Student: The target is acyl carrier protein from Fructilactobacillus, and the site is a helical surface with an adjoining loop. The binder is a nanobody, with residues numbered sequentially along each chain.

Target sequence: MDDKKVFLSVVQTVCNQFNVDAALVSPKTDFNKDLGADFVDLAKFIVEIEDEFGDVIPNDAAERIQTVNDLVNVIVESTNKKRKK

Starting binder: EVQLVESGGGLVQPGGSLTLSCAASGFIPTYSAEAWYRQAPGKKRELVAAILKSGLLMYMDSVKGRFTISRDNAKNSVYLQMNSLRAEDTAVYYCARYSRERNLFDSWGQGTLVTVSS

Predicted starting complex, target first:
């Protein structure tokens, strides 16, 4: 799954969970600072992401996710490691 | 319908430790996350820790490094190991399950009281 496809899917999930317009969501969008996500909001959001992409967020990466791009990179890295060519 | 039963609460001195357990029984539906909430008298219920279906762990800032959530799927149980307990941890602790379909925590136990006092 490429970066663009992952980004678009993450953006759709952000829009659904936080009721925001996709035009206002960018790779630099911060879940806490820009979207106002508290701990419960982020937990619910991550549940949706894992339903979409599967088990793609390692525990050692969860603390580093602050922006949309942070999450996209984690997902892409995880899916690339699971691929065989 | 699922029934959640908390246990392991009690009176403990500051700096002490407790392990809370949450056993699930009855009809156990698919759920997306399990969590521990707490509620002190006169305060709003707050999410303390969650463990997602994938095994991803999430903690509120004030308990990071002190509390550990874990799960034993074979026993349909979730645990909260509480170390370095402080007076502000005094509360009724509830386990809960998150329903992705309903976008809320819709299954709750009756709670177990943790009192941290000398």
């Amino acid at each position: 799954m490429d970066d663009k496809k992952v980004f678009l899917s993450v953006v759709q999930t952000v829009c659904n969970q936080f009721n925001v317009d996709a035009a206002l969501v960018s790779p630099k969008t911060d879940f806490n600072k820009d979207l106002g996500a508290d701990f419960v909001d982020l937990a619910k959001f991550i549940v949706e992401i894992e339903d979409e992409f599967g088990d793609v967020i390692p525990n050692d990466a969860a603390e580093r996710i602050q922006t949309v791009n942070d999450l996209v990179n984690v997902i892409v890295e995880s899916t690339n490691k699971k691929r065989k060519k | 319908e699922v029934q959640l039963v908390e246990s392991g609460g009690g009176l403990v001195q500051p700096g002490g430790s407790l392990t809370l357990s949450c056993a699930a029984s009855g009809f156990i539906p698919t759920y997306s996350a399990e969590a521990w909430y707490r509620q002190a008298p006169g305060k709003k219920r707050e999410l303390v820790a969650a463990i997602l279906k994938s095994g991803l762990l999430m903690y509120m800032d004030s308990v990071k490094g002190r509390f550990t959530i874990s799960r034993d799927n074979a026993k349909n149980s979730v645990y909260l190991q509480m170390n370095s307990l402080r007076a502000e941890d005094t509360a009724v602790y509830y386990c809960a399950r998150y329903s992705r379909e309903r976008n809320l925590f819709d299954s709750w136990g009756q709670g177990t009281l943790v009192t941290v006092s000398s």

Tutor: Every structure and binding effect here is computed, not measured. Each step mutates the parent sequence, meaning the best binder so far.

Student: In the binder's CDR2, L52 touches target I46 and V47, and M58 touches target F39, L42 and A43. Would L52→H with M58→F help or hurt?

Tutor: Hurt, badly, by prediction. No reliable pose emerges. Polar histidine may suit this greasy patch poorly, or rigid phenylalanine may not fit where methionine does.

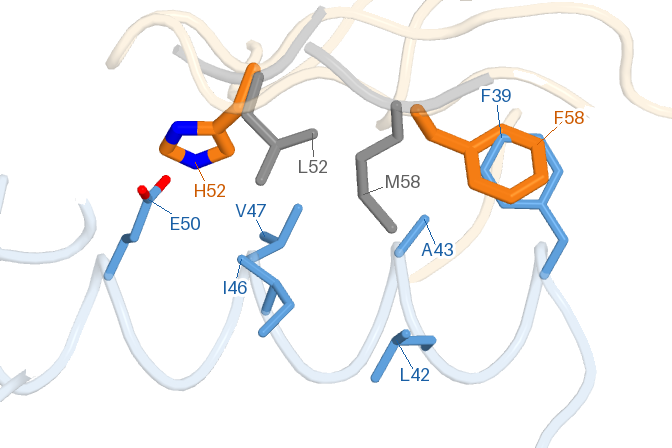
L52→H and M58→F overlaid on the parent pose near target F39, I46 and V47, with old side chains gray, new ones orange and target residues blue. The close-ups each come from a single predicted structure, whose polar contacts are dashed; the discussion ignores those that don't recur across predictions.

Student: In CDR3, Y98 rests on target K44 and V47, while R100 touches V47 and forms salt bridges with target E48 and D51. What happens with Y98→P and R100→M?

Tutor: Predicted binding deteriorates sharply, leaving no trustworthy complex. Methionine cannot form salt bridges, and proline may distort the loop.

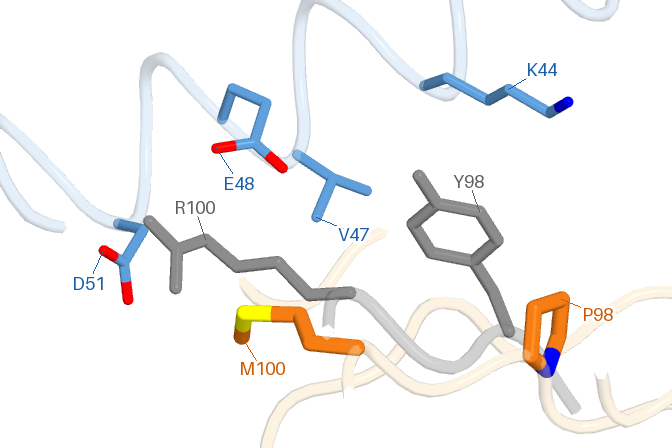
Y98→P and R100→M overlaid on the parent pose near target K44, V47, E48 and D51.

Student: S32 in CDR1 touches target V47, as binder L52 does. True or false: S32→L with L52→Y changes binding very little.

Tutor: False; modelled binding is far worse, and the placement is uncertain. Two larger side chains may crowd target V47.

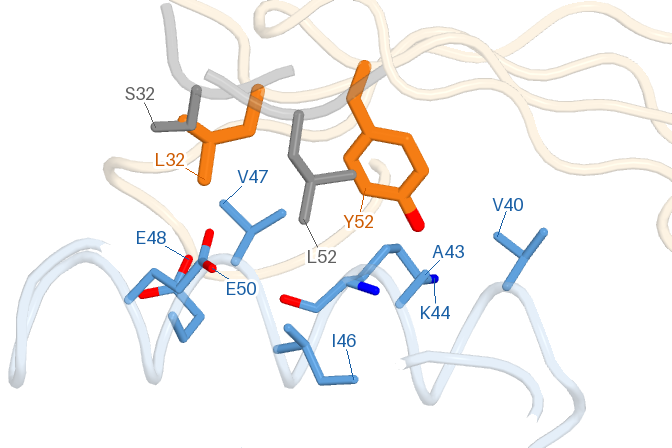
S32→L and L52→Y near target I46, V47 and E50.

Student: A33 in CDR1 only grazes target V47, and L104 in CDR3 has no steady contact. Would A33→L with L104→E help or hurt?

Tutor: Help, greatly, in the prediction, and both enter the parent sequence. L33 nestles against target A43 and V47, plausibly filling space that alanine leaves empty. E104 makes no lasting contact, though it may contribute.

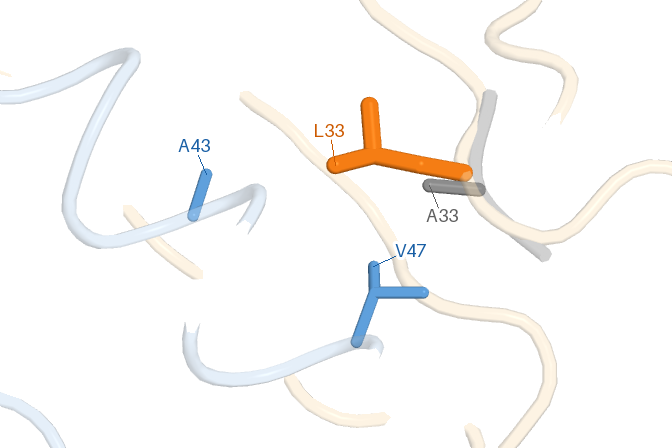
A33→L beside target A43 and V47.

Student: In CDR2, L52 meets target I46 and V47, and G55 brushes target N59. What happens with L52→V and G55→T?

Tutor: Binding is expected to fall steeply. V52 touches target A43 and V47 but misses I46. The T55 backbone hydrogen-bonds to target N59, yet binder L57 loses its bond there, and S54 loses its bond to target E50. The loop seems to settle less favorably, despite some new packing elsewhere.

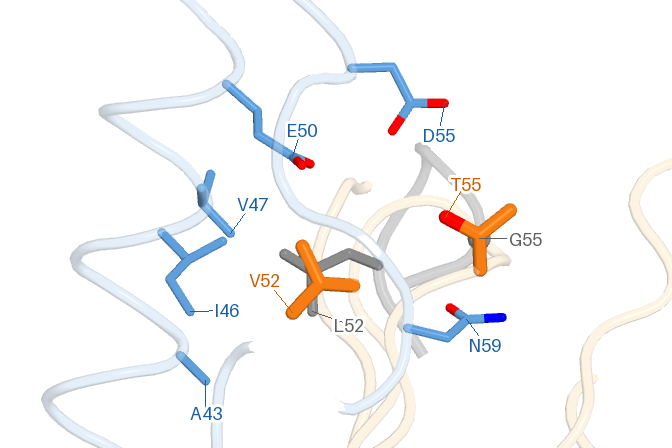
L52→V and G55→T near target I46, V47 and N59.

Student: L33 sits on target A43 and V47, while K53 in CDR2 has no regular partner. True or false: L33→A with K53→R changes little.

Tutor: False; computed binding deteriorates. A33 hardly reaches target V47, R53 finds no steady partner, and R100 loses some packing. New hydrogen bonds from CDR3 apparently fail to compensate, which supports a role for leucine without isolating it.

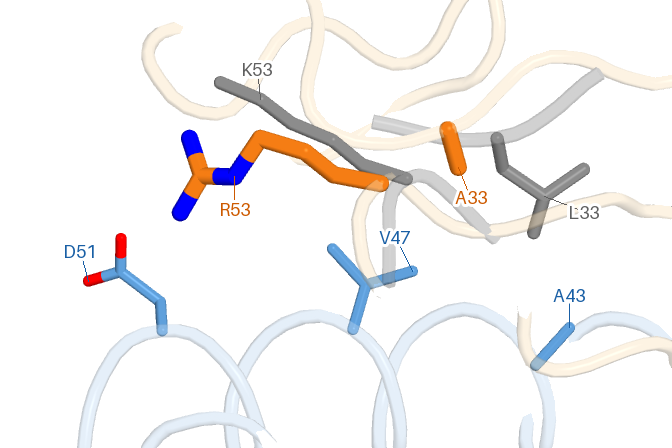
L33→A and K53→R near target A43, V47 and D51.

Student: L52 still lies on target I46 and V47, and N103 in CDR3 skims target K44. Would L52→F with N103→E help or hurt?

Tutor: Help, the prediction says, and both are carried forward. F52 covers target A43 as well as I46 and V47, so its ring probably buries more nonpolar surface. E103 only skims target K44, although their opposite charges could contribute.

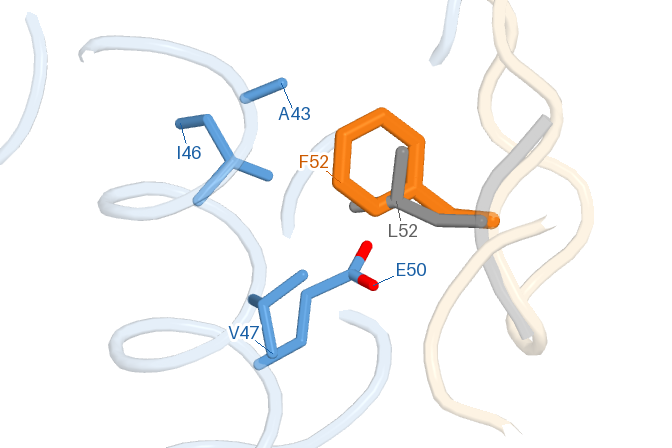
L52→F beside target A43, I46 and V47.

Student: Y59 in CDR2 grazes target F39, and R100 pairs with target E48 and D51. What happens with Y59→V and R100→Y?

Tutor: Predicted binding deteriorates greatly, with no dependable pose. Losing the positive charge is a likely cause, as with methionine at 100, but each replacement comes with another mutation.

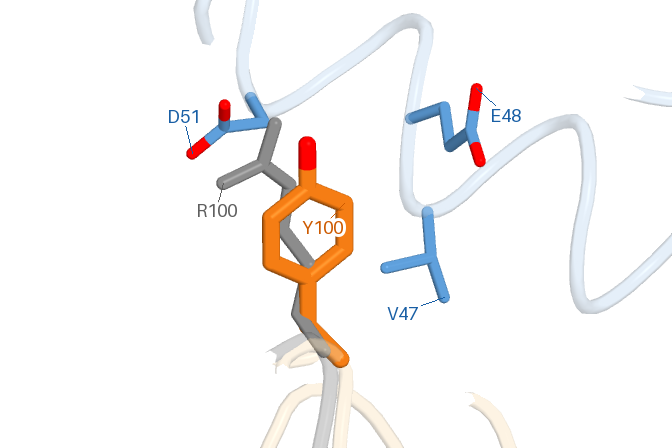
R100→Y near target V47, E48 and D51.

Student: In CDR2, S54 hydrogen-bonds to target E50 and touches D55, G55 brushes target N59, and L56 lies against target I57 and N59. True or false: S54→R, G55→N and L56→F together change little.

Tutor: False; modelled binding is much poorer, and no clear arrangement appears. Three larger residues may overfill a turn lying close to the target.

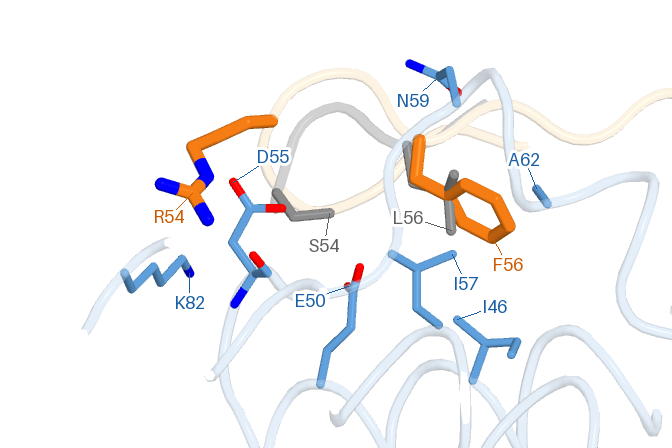
S54→R and L56→F overlaid on the parent pose near target E50, D55, I57 and N59.

Student: S32 touches target V47, L56 touches target I57 and N59, and the backbone of binder L57 bonds to N59. Would S32→H, L56→V and L57→Q help or hurt?

Tutor: Hurt, as computed. H32 keeps its contact, but V56 retains only target I57, and Q57 loses the hydrogen bond, merely grazing target N59, A62 and E63. A looser hold on the target's loop may be responsible.

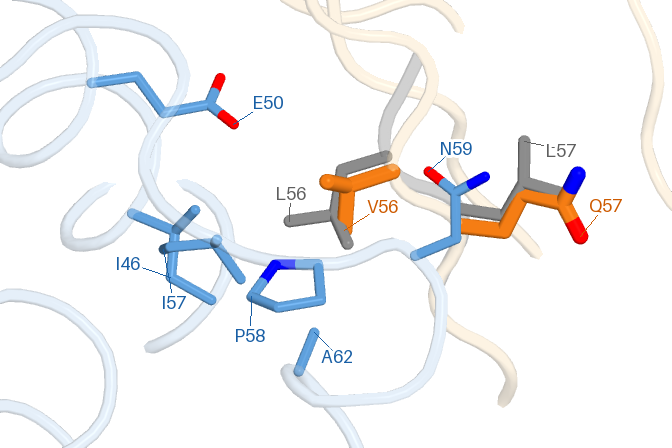
L56→V and L57→Q near target I57, N59 and A62.

Student: S32 and Y98 both meet target V47, and Y98 also meets target K44. What happens with S32→T and Y98→W?

Tutor: Expected binding drops sharply. W98 keeps both partners, but T32 scarcely reaches target V47, R100 loses packing against target V47 and E48, and binder E103 comes near target E48. The bigger ring may rearrange CDR3 and bring like charges together.

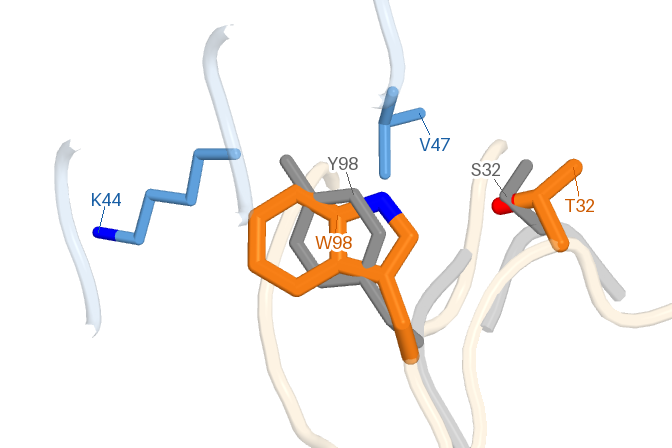
S32→T and Y98→W beside target K44 and V47.

Student: In this parent sequence, L33 rests on target V47, and Y98 on target K44 and V47. True or false: L33→W with Y98→W changes little.

Tutor: False; the prediction is far worse and gives no credible pose. Two tryptophans around the same valine are probably too bulky.

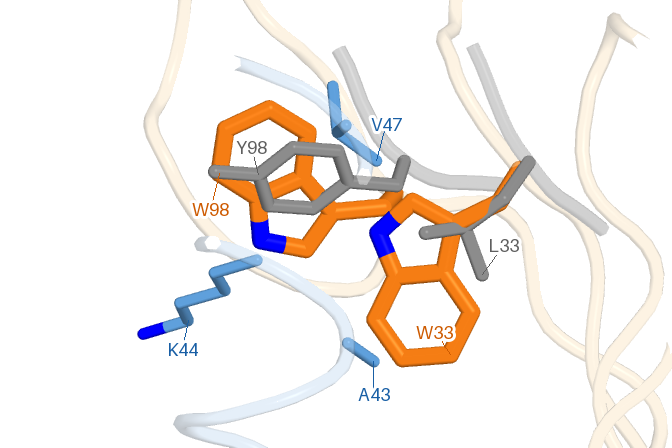
L33→W and Y98→W near target A43, K44 and V47.

Student: M58 sits against the patch around target F39 and L42, and Y59 lightly touches target F39. Would M58→V with Y59→K help or hurt?

Tutor: Hurt, severely, in the model, which cannot place the binder with confidence. Short, branched valine may lack methionine's reach, while losing the tyrosine could unsettle the binder's own strand.

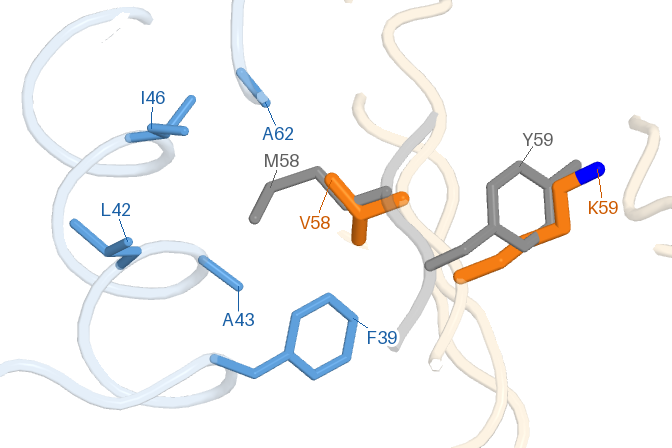
M58→V and Y59→K near target F39, L42 and A43.

Student: P29 and E34 in CDR1 have no steady target contact, while S54 bonds to target E50 and touches D55. What happens with P29→S, E34→I and S54→G?

Tutor: Predicted binding improves, and all three join the parent sequence. G54 bonds to target E50 through its backbone, L56 gains target A61 and A62, and L57 now bonds backbone to backbone with target N59, though M58 loses target A43. Glycine may let the turn seat better. S29 and I34 make no steady contact but could act indirectly.

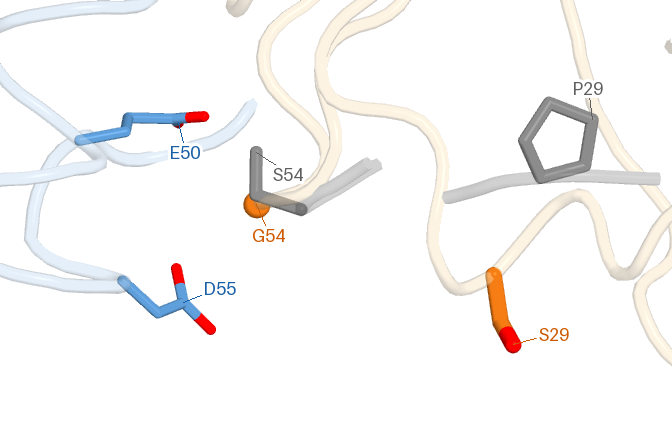
S54→G and P29→S, shown with target E50 and D55.

Student: G55 brushes target N59, and Y59 brushes target F39. True or false: G55→Q with Y59→F changes little.

Tutor: False; computed binding deteriorates greatly, with no reliable complex. Such faint contacts don't explain it. Perhaps the turn needs glycine's backbone freedom at 55.

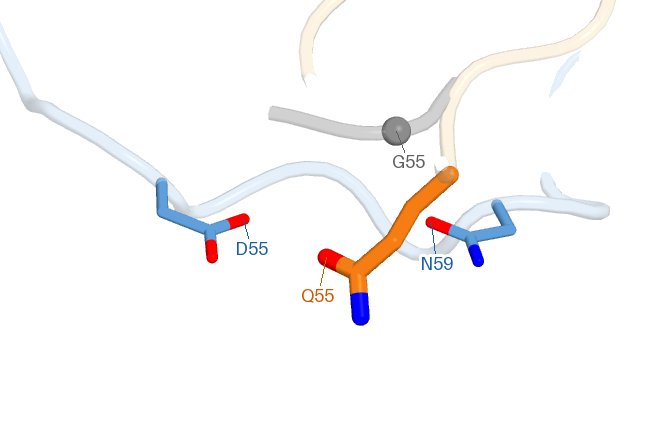
G55→Q overlaid on the parent pose near target D55 and N59.

Student: F52 covers target A43, I46 and V47, and M58 touches target F39 and L42. Would F52→Y with M58→D help or hurt?

Tutor: Hurt, heavily, by prediction, and the pose shifts. Y52 gains a hydrogen bond to target E50 but leaves A43, D58 keeps only target F39, and G54 loses its bond to target E50. A charge against nonpolar surface is probably costly, and the added hydroxyl may pull the loop out of position.

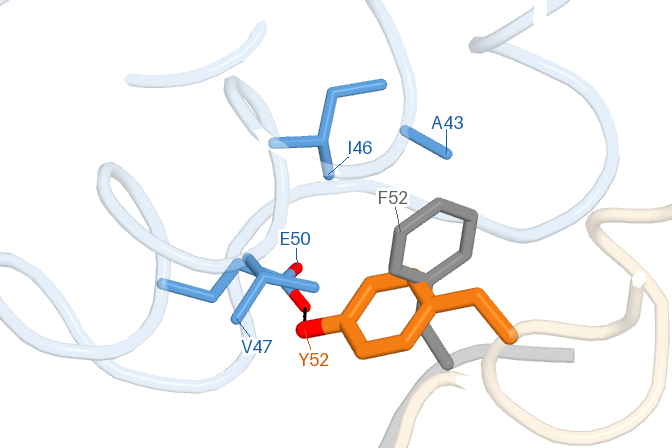
F52→Y near target A43, I46, V47 and E50.

Student: Which design comes out best overall?

Tutor: The one carrying P29→S, A33→L, E34→I, L52→F, S54→G, N103→E and L104→E. Its predicted binding is far better than the starting binder's, and its interface is modelled with confidence.

Final binder: EVQLVESGGGLVQPGGSLTLSCAASGFISTYSLIAWYRQAPGKKRELVAAIFKGGLLMYMDSVKGRFTISRDNAKNSVYLQMNSLRAEDTAVYYCARYSREREEFDSWGQGTLVTVSS

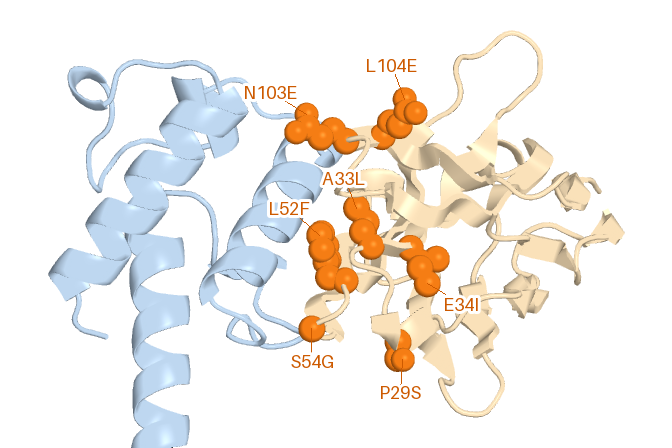
The final complex, with the target pale blue, the binder pale orange and side chains that differ from the start as orange spheres.

Student: So what does this target want from a binder?

Tutor: The predictions favor well-fitted nonpolar side chains over target A43, I46 and V47: leucine at binder 33 and phenylalanine at 52, flanked by small S32 and aromatic Y98. Flexible M58 covers target F39 and L42, while binder L47, A50 and M60 also surround F39.

At the edges, they favor positive charges facing acids, with R100 against target E48 and D51, and framework K64 against target E63. In CDR2, they favor glycines at 54 and 55, leucine at 56 along the target's loop, and backbone hydrogen bonds to target E50 and N59.

They disfavor crowding target V47, putting polar groups at binder 52 or 58, shortening 52, 56 or 58, and removing the charge at 100. Since every step combines mutations, each preference for a single position remains an inference.